# Designing an antibody Fv against the protease Prp

The target is the ribosomal processing cysteine protease Prp from Eubacteriales: MISVIFQRKEEKIVSFNISGHAESVDEGYDLVCCAVSAISITIANGITEILNIDAPTKVKDGFLSLCLEGISKAKVEECQVLLETMLLGLKNVEYSYGDYINIIVEEV

The starting antibody Fv is: VH: QVQLVQSGAEVKKPGASVKVSCKAFGYTFRLNRIHWVRQAPGQGLEWVGWILLNNDITNYAQKFQGRVTMTRDTSISTAYMELSRLRSDDTAVYYCARDDFDYDGLVIWGQGTMVTVSS VL: DIQMTQSPSSVSASVGDRVTIACRASESIIRALNWYQQRPGKAPQLLIYAASSLLSGVPSRFSGSGSGTDFTLTINSLQPEDFATYYCQQYYGRRPTFGGGTKLEIK

Modelled complex:
């Protein structure tokens, strides 16, 4: 099961955490893990490499997180199209593969 | 403002089918789902299923697998629930409701459609 | 599917009272729990999402708490309009399920 947690503050997405493995297949490429990784890494790179926002990120085997703590309100606002697009894309994966991915949105 | 308006009350005999409509006003999506929830007289809420309006993905409660079909017609912003092989214990108010994108909470509800199954 | 058990099934209370309603999940749902209010003859209305977050426009006398399997809805200083039936609903599993409901009646 892949666990995805988004955090909102004052209606803005300010962090995400992705952990776990889908285990949708026994061997070889896990299509759910691939879809989640493609969406999440692309968005994280969009924030750090395209928007040039120095957001703390952590990448490990089966784990990806990004946090906008300490980032200016203007730059947090610039990230919202990307972060909302990420949530939209991952929700669409969850609708089709809800046995392998769970998404929770929290208020902080 | 978004509103969901359902079709009128229905009286059916056992073994028949019923098709309830749910028309959305004021545009309801991004990737929102329309859920169907029923309530037998004096009883609690029972989830029947949902349909994703944009691409026809459905998810049904196991109890209704093989008897329920949810469809939509995006040209008129309308979702449908059809329940077949009706029994007397299918007598209930059937609600449609739209979920919240973030929290899957049912934030907008139709007025309900009474379906009475009697011999 | 995840089963939701509410207690009590009914409660009698007076205006001004504090009421607590419990909801238990058959397995951990983390905080993926919603609370609804249903007045007689009306469609349900969402009160609380994510176990503890109040929907906009819901009075602050309502509060939710809990995580994992055990959740509570609390109404402080009960008002006449609060006499209704309350439902919990999990959205963690593939198929959402409702609790059996708690009817709050005037004493």
């Amino acid at each position: 099961m892949i666990s995805v947690i988004f955090q909102r503050k004052e209606e803005k997405i300010v962090s995400f955490n992705i952990s776990g493995h889908a285990e949708s297949v026994d061997e070889g490429y896990d299509l759910v893990c691939c879809a989640v990784s493609a969406i999440s890494i692309t968005i994280a790179n969009g924030i750090t490499e395209i928007l040039n926002i120095d957001a703390p990120t952590k990448v490990k085997d089966g784990f990806l997180s990004l946090c906008l703590e300490g980032i200016s309100k203007a730059k947090v606002e610039e990230c919202q199209v990307l972060l909302e697009t990420m949530l939209l894309g991952l929700k669409n994966v969850e609708y089709s593969y809800g046995d392998y991915i769970n998404i929770i949105v929290e208020e902080v | 403002q978004v509103q969901l308006v359902q079709s009128g009350a229905e009286v059916k005999k056992p073994g028949a089918s019923v098709k309830v409509s749910c028309k959305a006003f004021g545009y309801t999506f991004r990737l929102n789902r329309i859920h169907w929830v029923r309530q037998a007289p004096g009883q609690g809420l029972e989830w029947v299923g949902w349909i994703l309006l944009n691409n026809d993905i459905t998810n049904y409660a196991q109890k209704f697998q093989g008897r329920v079909t949810m469809t939509r017609d995006t040209s008129i912003s309308t979702a449908y629930m059809e329940l077949s092989r009706l029994r007397s214990d299918d007598t209930a108010v059937y609600y449609c409701a739209r979920d919240d994108f973030d929290y899957d909470g049912l934030v907008i509800w139709g007025q309900g459609t009474m379906v009475t199954v009697s011999s | 599917d995840i089963q939701m058990t509410q207690s009590p099934s009914s409660v009698s209370a007076s205006v001004g009272d504090r009421v607590t309603i419990a909801c238990r999940a058959s397995e951990s749902i983390i905080r993926a729990l919603n609370w609804y209010q249903q007045r007689p003859g009306k469609a349900p209305q969402l009160l609380i999402y994510a176990a503890s977050s109040l929907l906009s426009g819901v009075p602050s006398r309502f509060s939710g708490s809990g995580s994992g399997t055990d959740f509570t809805l609390t109404i402080n200083s009960l008002q006449p309009e609060d006499f209704a039936t309350y439902y919990c609903q999990q959205y963690y599993g593939r198929r959402p399920t409702f609790g059996g409901g708690t009817k709050l009646e005037i004493k």

Numbering runs sequentially along each chain, and binder residues are marked VH or VL. Nothing here is measured; every structure and outcome is a computed prediction.

The site spans a Prp helix carrying Leu87, Leu88, Lys91 and Tyr95, strands carrying Arg8 and Asn102 to Glu107, and a loop carrying Asp99. VH mainly covers the helix, while VL meets the strand and loop. Each step edits the template, meaning the best design so far.

## The strand and the helix

Problem 1. VL Tyr91, in CDR-L3, has no stable contact with Prp. Is Tyr91 to Phe expected to enhance or reduce affinity?

Solution. It is expected to reduce it greatly, and the template stands. The variant has no reliable binding pose, and the contacts do not explain why losing a hydroxyl costs so much.

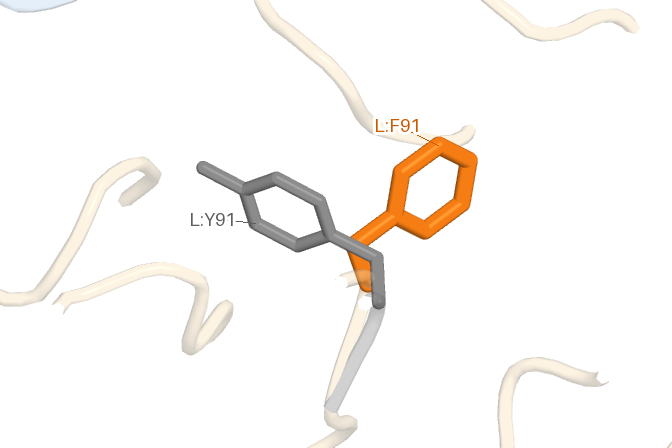
VL Tyr91 to Phe is overlaid on the template's pose, old side chain gray and new orange, with no Prp residue (otherwise blue) near enough to draw. Each close-up shows one of several predicted models, with close polar atoms joined by dashes; a bond that most other predictions lack is treated as absent in the text.

Problem 2. VH Leu52, in CDR-H2, rests against Prp Tyr95. What happens to binding in the Leu52 to Trp variant?

Solution. It likely stays put, so Leu remains. Trp keeps Prp Tyr95 and also reaches Asn92, suggesting room for a larger side chain but little reward for it.

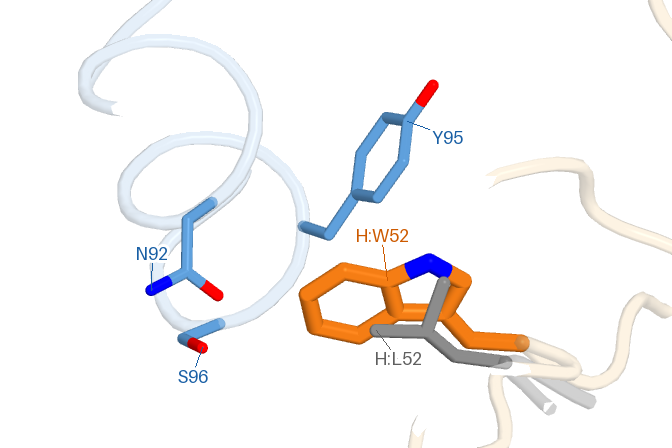
VH Leu52 to Trp is shown with Prp Asn92, Tyr95 and Ser96.

Problem 3. VL Ser53, in CDR-L2, grazes Prp Glu107. If the template acquires Ser53 to Lys, which way does binding move?

Solution. Sharply downward, most likely, so Ser stays. No convincing complex emerges. Although Lys complements the nearby glutamate in charge, it may be too long for this spot.

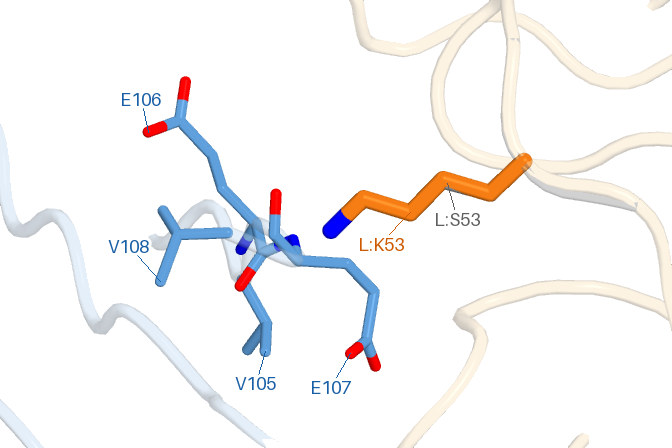
VL Ser53 to Lys is overlaid on the template's pose beside Prp Val105, Glu106, Glu107 and Val108.

Problem 4. VH Asp104, in CDR-H3, forms a salt bridge with Prp Lys91 but lies near the negative Prp Glu94. Describe the change in predicted affinity from Asp104 to Asn.

Solution. Predicted affinity rises, and Asn enters the template. It hydrogen-bonds to Prp Lys91 and the backbone of Prp Ile103. The neutral amide probably relieves repulsion from Glu94 while supplying a hydrogen-bond donor that Asp lacks.

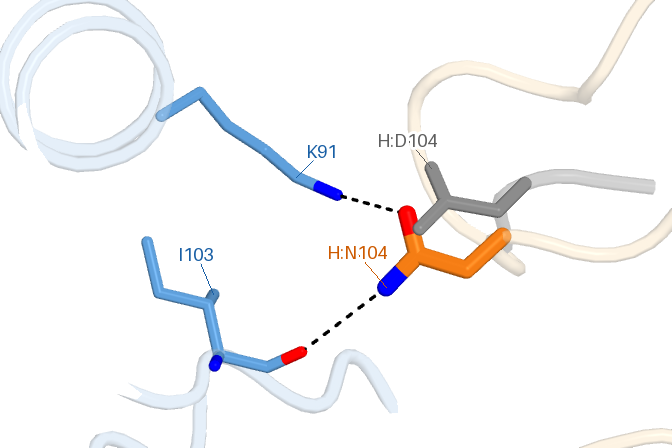
VH Asp104 to Asn is shown with Prp Lys91 and Ile103.

Problem 5. VL Tyr91 now brushes Prp Asn102, Ile103 and Ile104. Classify predicted binding after Tyr91 to Met as increased, decreased or unchanged.

Solution. Essentially unchanged, so Met is not kept. Its backbone hydrogen-bonds to Prp Asn102, and CDR-L2 gains contacts with Prp Glu106 and Glu107. Among the possibly offsetting changes, VH Asn104 loses its bond to Prp Lys91 and VH Asp102 nears the like-charged Prp Glu84.

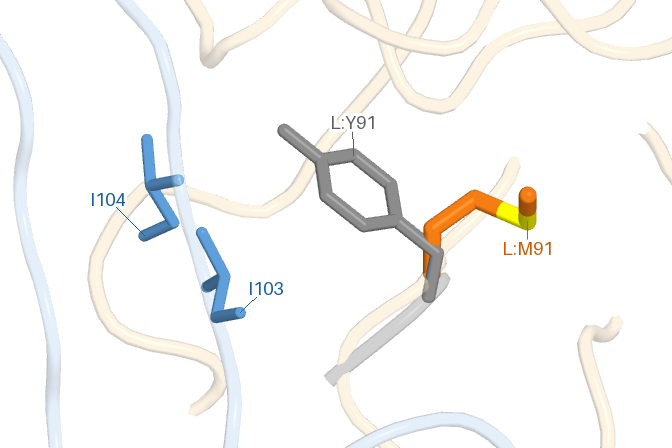
VL Tyr91 to Met is shown with Prp Ile103 and Ile104.

Problem 6. VL Tyr91 still skims that strand. With VH Asn104 in place, is Tyr91 to Phe expected to enhance or reduce affinity?

Solution. It is expected to enhance it, and Phe joins the template. Phe only grazes Prp Asn102, but the backbone of VL Gly93 gains a hydrogen bond to that residue. The same edit fares badly in step 1, so its effect appears to depend on VH position 104, perhaps through how the loops settle together.

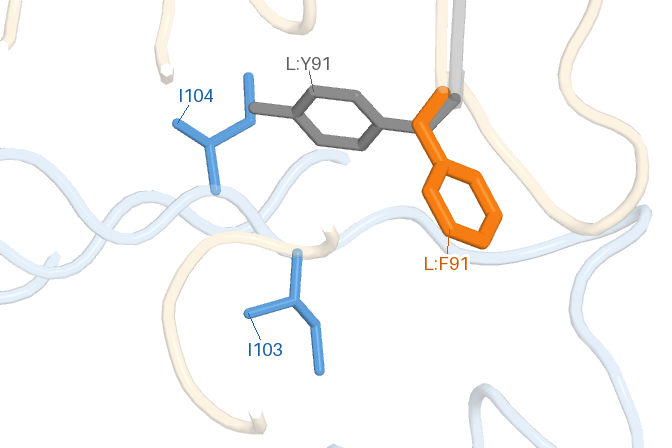
VL Tyr91 to Phe is shown with Prp Ile103 and Ile104.

## The rim of the interface

Problem 7. VL Tyr49, in the framework, lightly touches Prp Val105 and Glu107. What happens to binding in the Tyr49 to Val variant?

Solution. It likely stays level, and Tyr is retained. Val makes no lasting contact, but VH Tyr103 now meets Prp Val105 and hydrogen-bonds to Glu107, which may compensate.

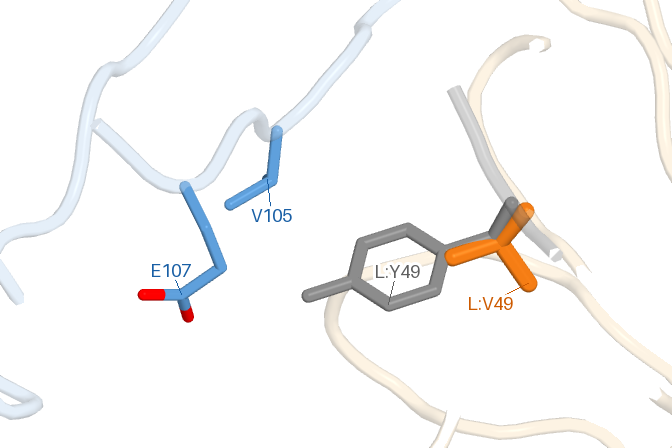
VL Tyr49 to Val is shown with Prp Val105 and Glu107.

Problem 8. VH Ile57, in CDR-H2, just reaches Prp Tyr95 and Ser96. If the template acquires Ile57 to Leu, which way does binding move?

Solution. Probably nowhere, so Ile stays. Leu sits more fully against Prp Tyr95, but other VH residues already cover that ring, so more contact may add little.

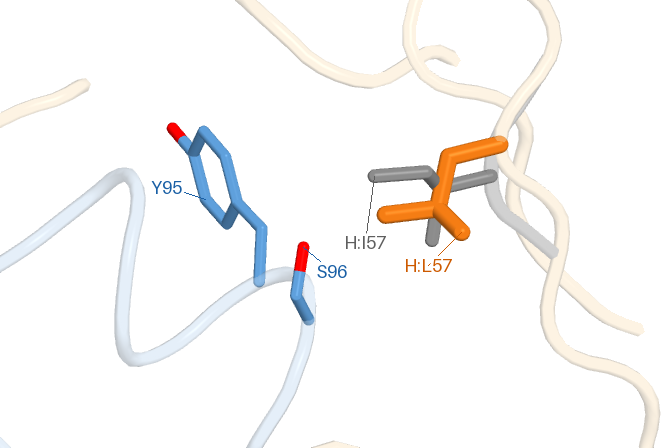
VH Ile57 to Leu is shown with Prp Tyr95 and Ser96.

## CDR-H3 between helix and strands

Problem 9. VH Phe101 nestles against Prp Leu87, Leu88 and Lys91, and its backbone hydrogen-bonds to that lysine. Describe the change in predicted affinity from Phe101 to Trp.

Solution. Predicted affinity holds steady, and Phe remains. Trp covers the same residues without the backbone bond, while VH Leu31 gains Prp Tyr95 and VH Asp102 loses Prp Val105. This largely hydrophobic patch seems to accept either ring.

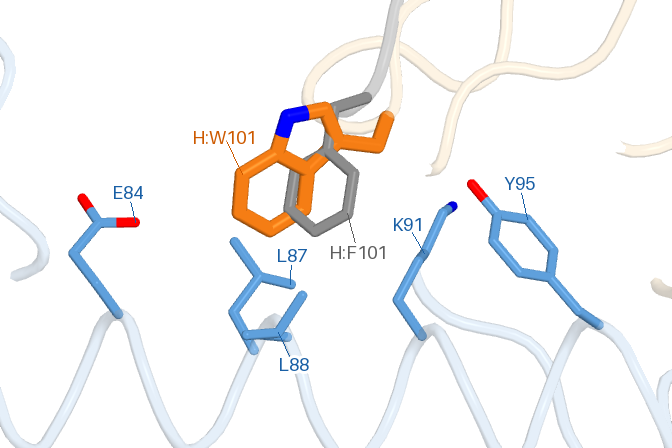
VH Phe101 to Trp is shown with Prp Glu84, Leu87, Leu88, Lys91 and Tyr95.

Problem 10. VH Asn104 hydrogen-bonds to Prp Lys91. Classify predicted binding after Asn104 to Ile as increased, decreased or unchanged.

Solution. Greatly decreased, so Asn stays. The variant cannot be placed on Prp with confidence. Unlike Asp and Asn, Ile offers the lysine no polar partner, and its branching may crowd the site.

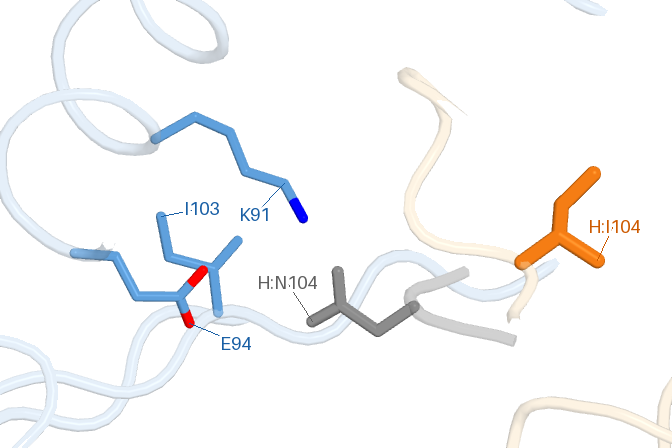
VH Asn104 to Ile is overlaid on the template's pose beside Prp Lys91, Glu94 and Ile103.

Problem 11. VH Asp102 forms a salt bridge with Prp Arg8 and touches Prp Val105. Is Asp102 to Leu expected to enhance or reduce affinity?

Solution. It is expected to reduce it, so Asp is kept. Leu lies against Arg8 without pairing its charge, and VH Phe101 loses its contact with Prp Leu88 and its bond to Lys91. The salt bridge probably helps position the loop.

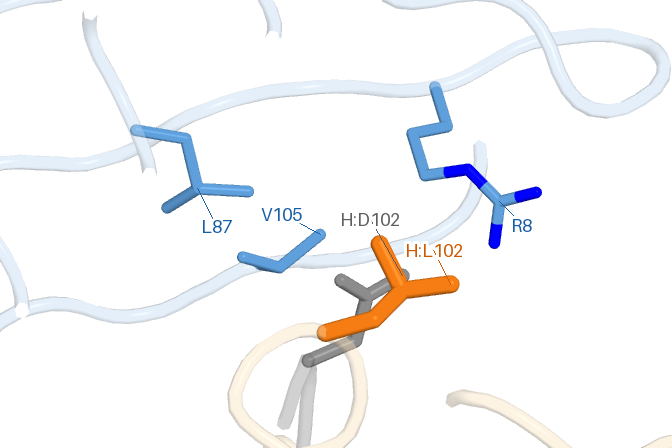
VH Asp102 to Leu is shown with Prp Arg8, Leu87 and Val105.

## The surrounding loops

Problem 12. VL Ala32, in CDR-L1, sits against Prp Ile104. What happens to binding in the Ala32 to Phe variant?

Solution. It likely drops steeply, and Ala remains. No dependable pose is found, plausibly because a ring cannot fit where a methyl group already meets the strand.

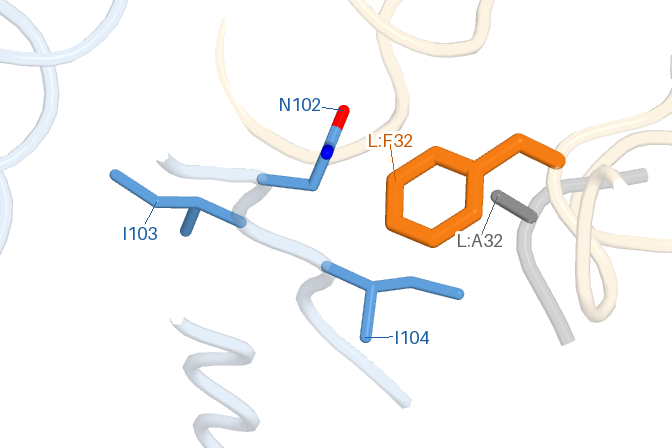
VL Ala32 to Phe is shown with Prp Asn102, Ile103 and Ile104.

Problem 13. VH Arg33, in CDR-H1, lies against Prp Tyr95, near the like-charged Prp Lys91. If the template acquires Arg33 to Phe, which way does binding move?

Solution. Far downward, most likely, so Arg stays. The modelled pose becomes uncertain. Arginine's flexible reach and polar tip may matter more than any repulsion from the lysine.

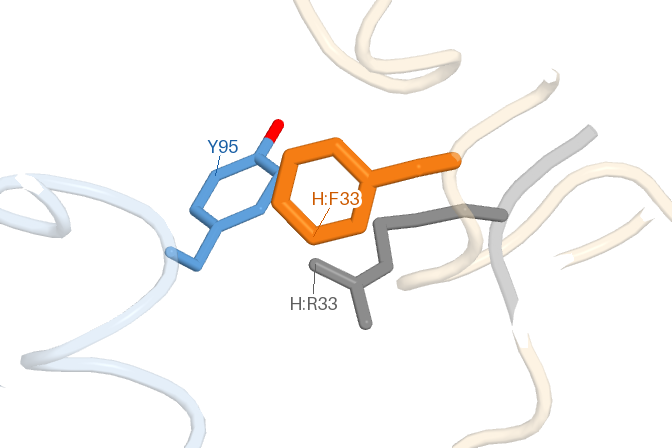
VH Arg33 to Phe is shown with Prp Tyr95.

Problem 14. VL Ser52, in CDR-L2, makes no consistent contact with Prp. Describe the change in predicted affinity from Ser52 to Arg.

Solution. Predicted affinity rises, and Arg enters the template. It makes no stable contact either, so the contacts leave the gain unexplained. Longer-range attraction to Prp Glu106 and Glu107 is one possibility.

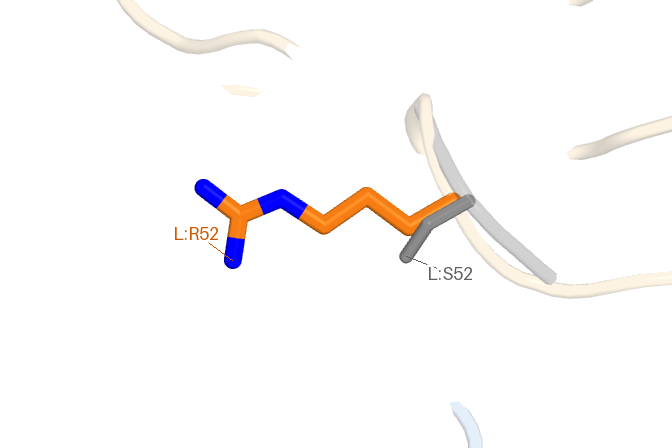
VL Ser52 to Arg is shown with no Prp residue near enough to draw.

Problem 15. VL Pro96, in CDR-L3, has no persistent partner on Prp. Classify predicted binding after Pro96 to Trp as increased, decreased or unchanged.

Solution. Increased, and Trp is carried forward. It too lacks a steady contact, so the cause is unclear. It might reshape the loop or improve packing between VH and VL.

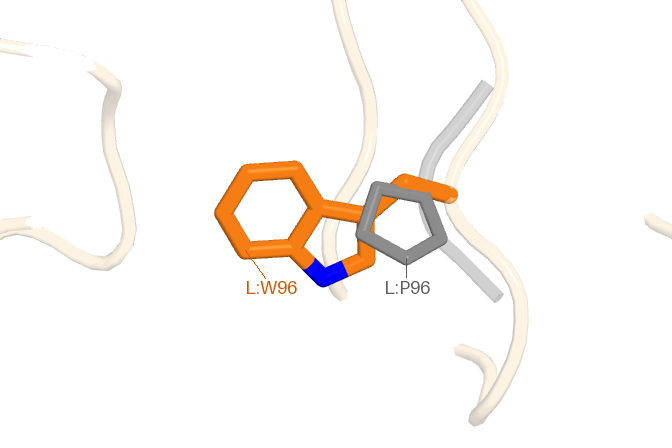
VL Pro96 to Trp is shown with no Prp residue near enough to draw.

## The whole interface

The best design combines VH Asp104 to Asn with VL Tyr91 to Phe, Ser52 to Arg and Pro96 to Trp. It is predicted to bind far better than the start, with a confidently modelled interface.

Its sequence is: VH: QVQLVQSGAEVKKPGASVKVSCKAFGYTFRLNRIHWVRQAPGQGLEWVGWILLNNDITNYAQKFQGRVTMTRDTSISTAYMELSRLRSDDTAVYYCARDDFDYNGLVIWGQGTMVTVSS VL: DIQMTQSPSSVSASVGDRVTIACRASESIIRALNWYQQRPGKAPQLLIYAARSLLSGVPSRFSGSGSGTDFTLTINSLQPEDFATYYCQQFYGRRWTFGGGTKLEIK

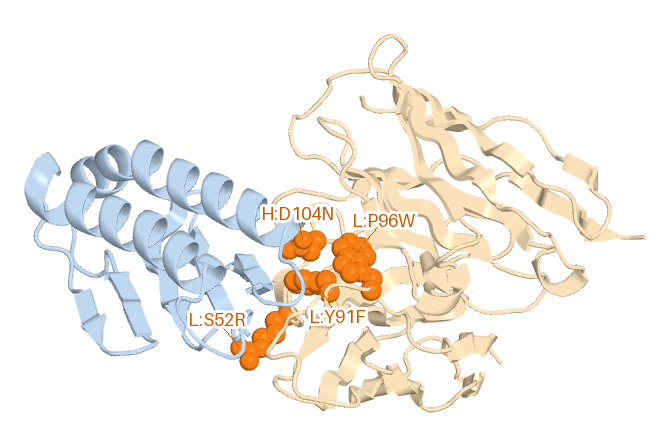
The final complex shows Prp in pale blue and the Fv in pale orange, with side chains that differ from the start as orange spheres.

On the helix, the predictions favor an aromatic ring at VH 101 against Prp Leu87, Leu88 and Lys91, with VH Leu31, Arg33, Trp50 and Leu52 gathered around Prp Tyr95. They prefer an acid at VH 102 for Prp Arg8, and a neutral amide at VH 104 linking Prp Lys91 to the Ile103 backbone.

Along the strand, the favored design sets hydrophobic VL Ile30, Ala32 and Phe91 against Prp Ile104, and VL Tyr92 against Prp Met1 and Asn102. Small VL Ser53 bonds to the backbone of Prp Glu107, while VL Arg31 and Arg94 pair with Prp Glu106 and Asp99, respectively. VL Arg52 and Trp96 appear to help indirectly.

The predictions argue against Phe at VL 32 or VH 33, Lys at VL 53, and hydrophobic replacements at VH 102 or 104. They favor VL Phe91 alongside VH Asn104, but not alongside VH Asp104.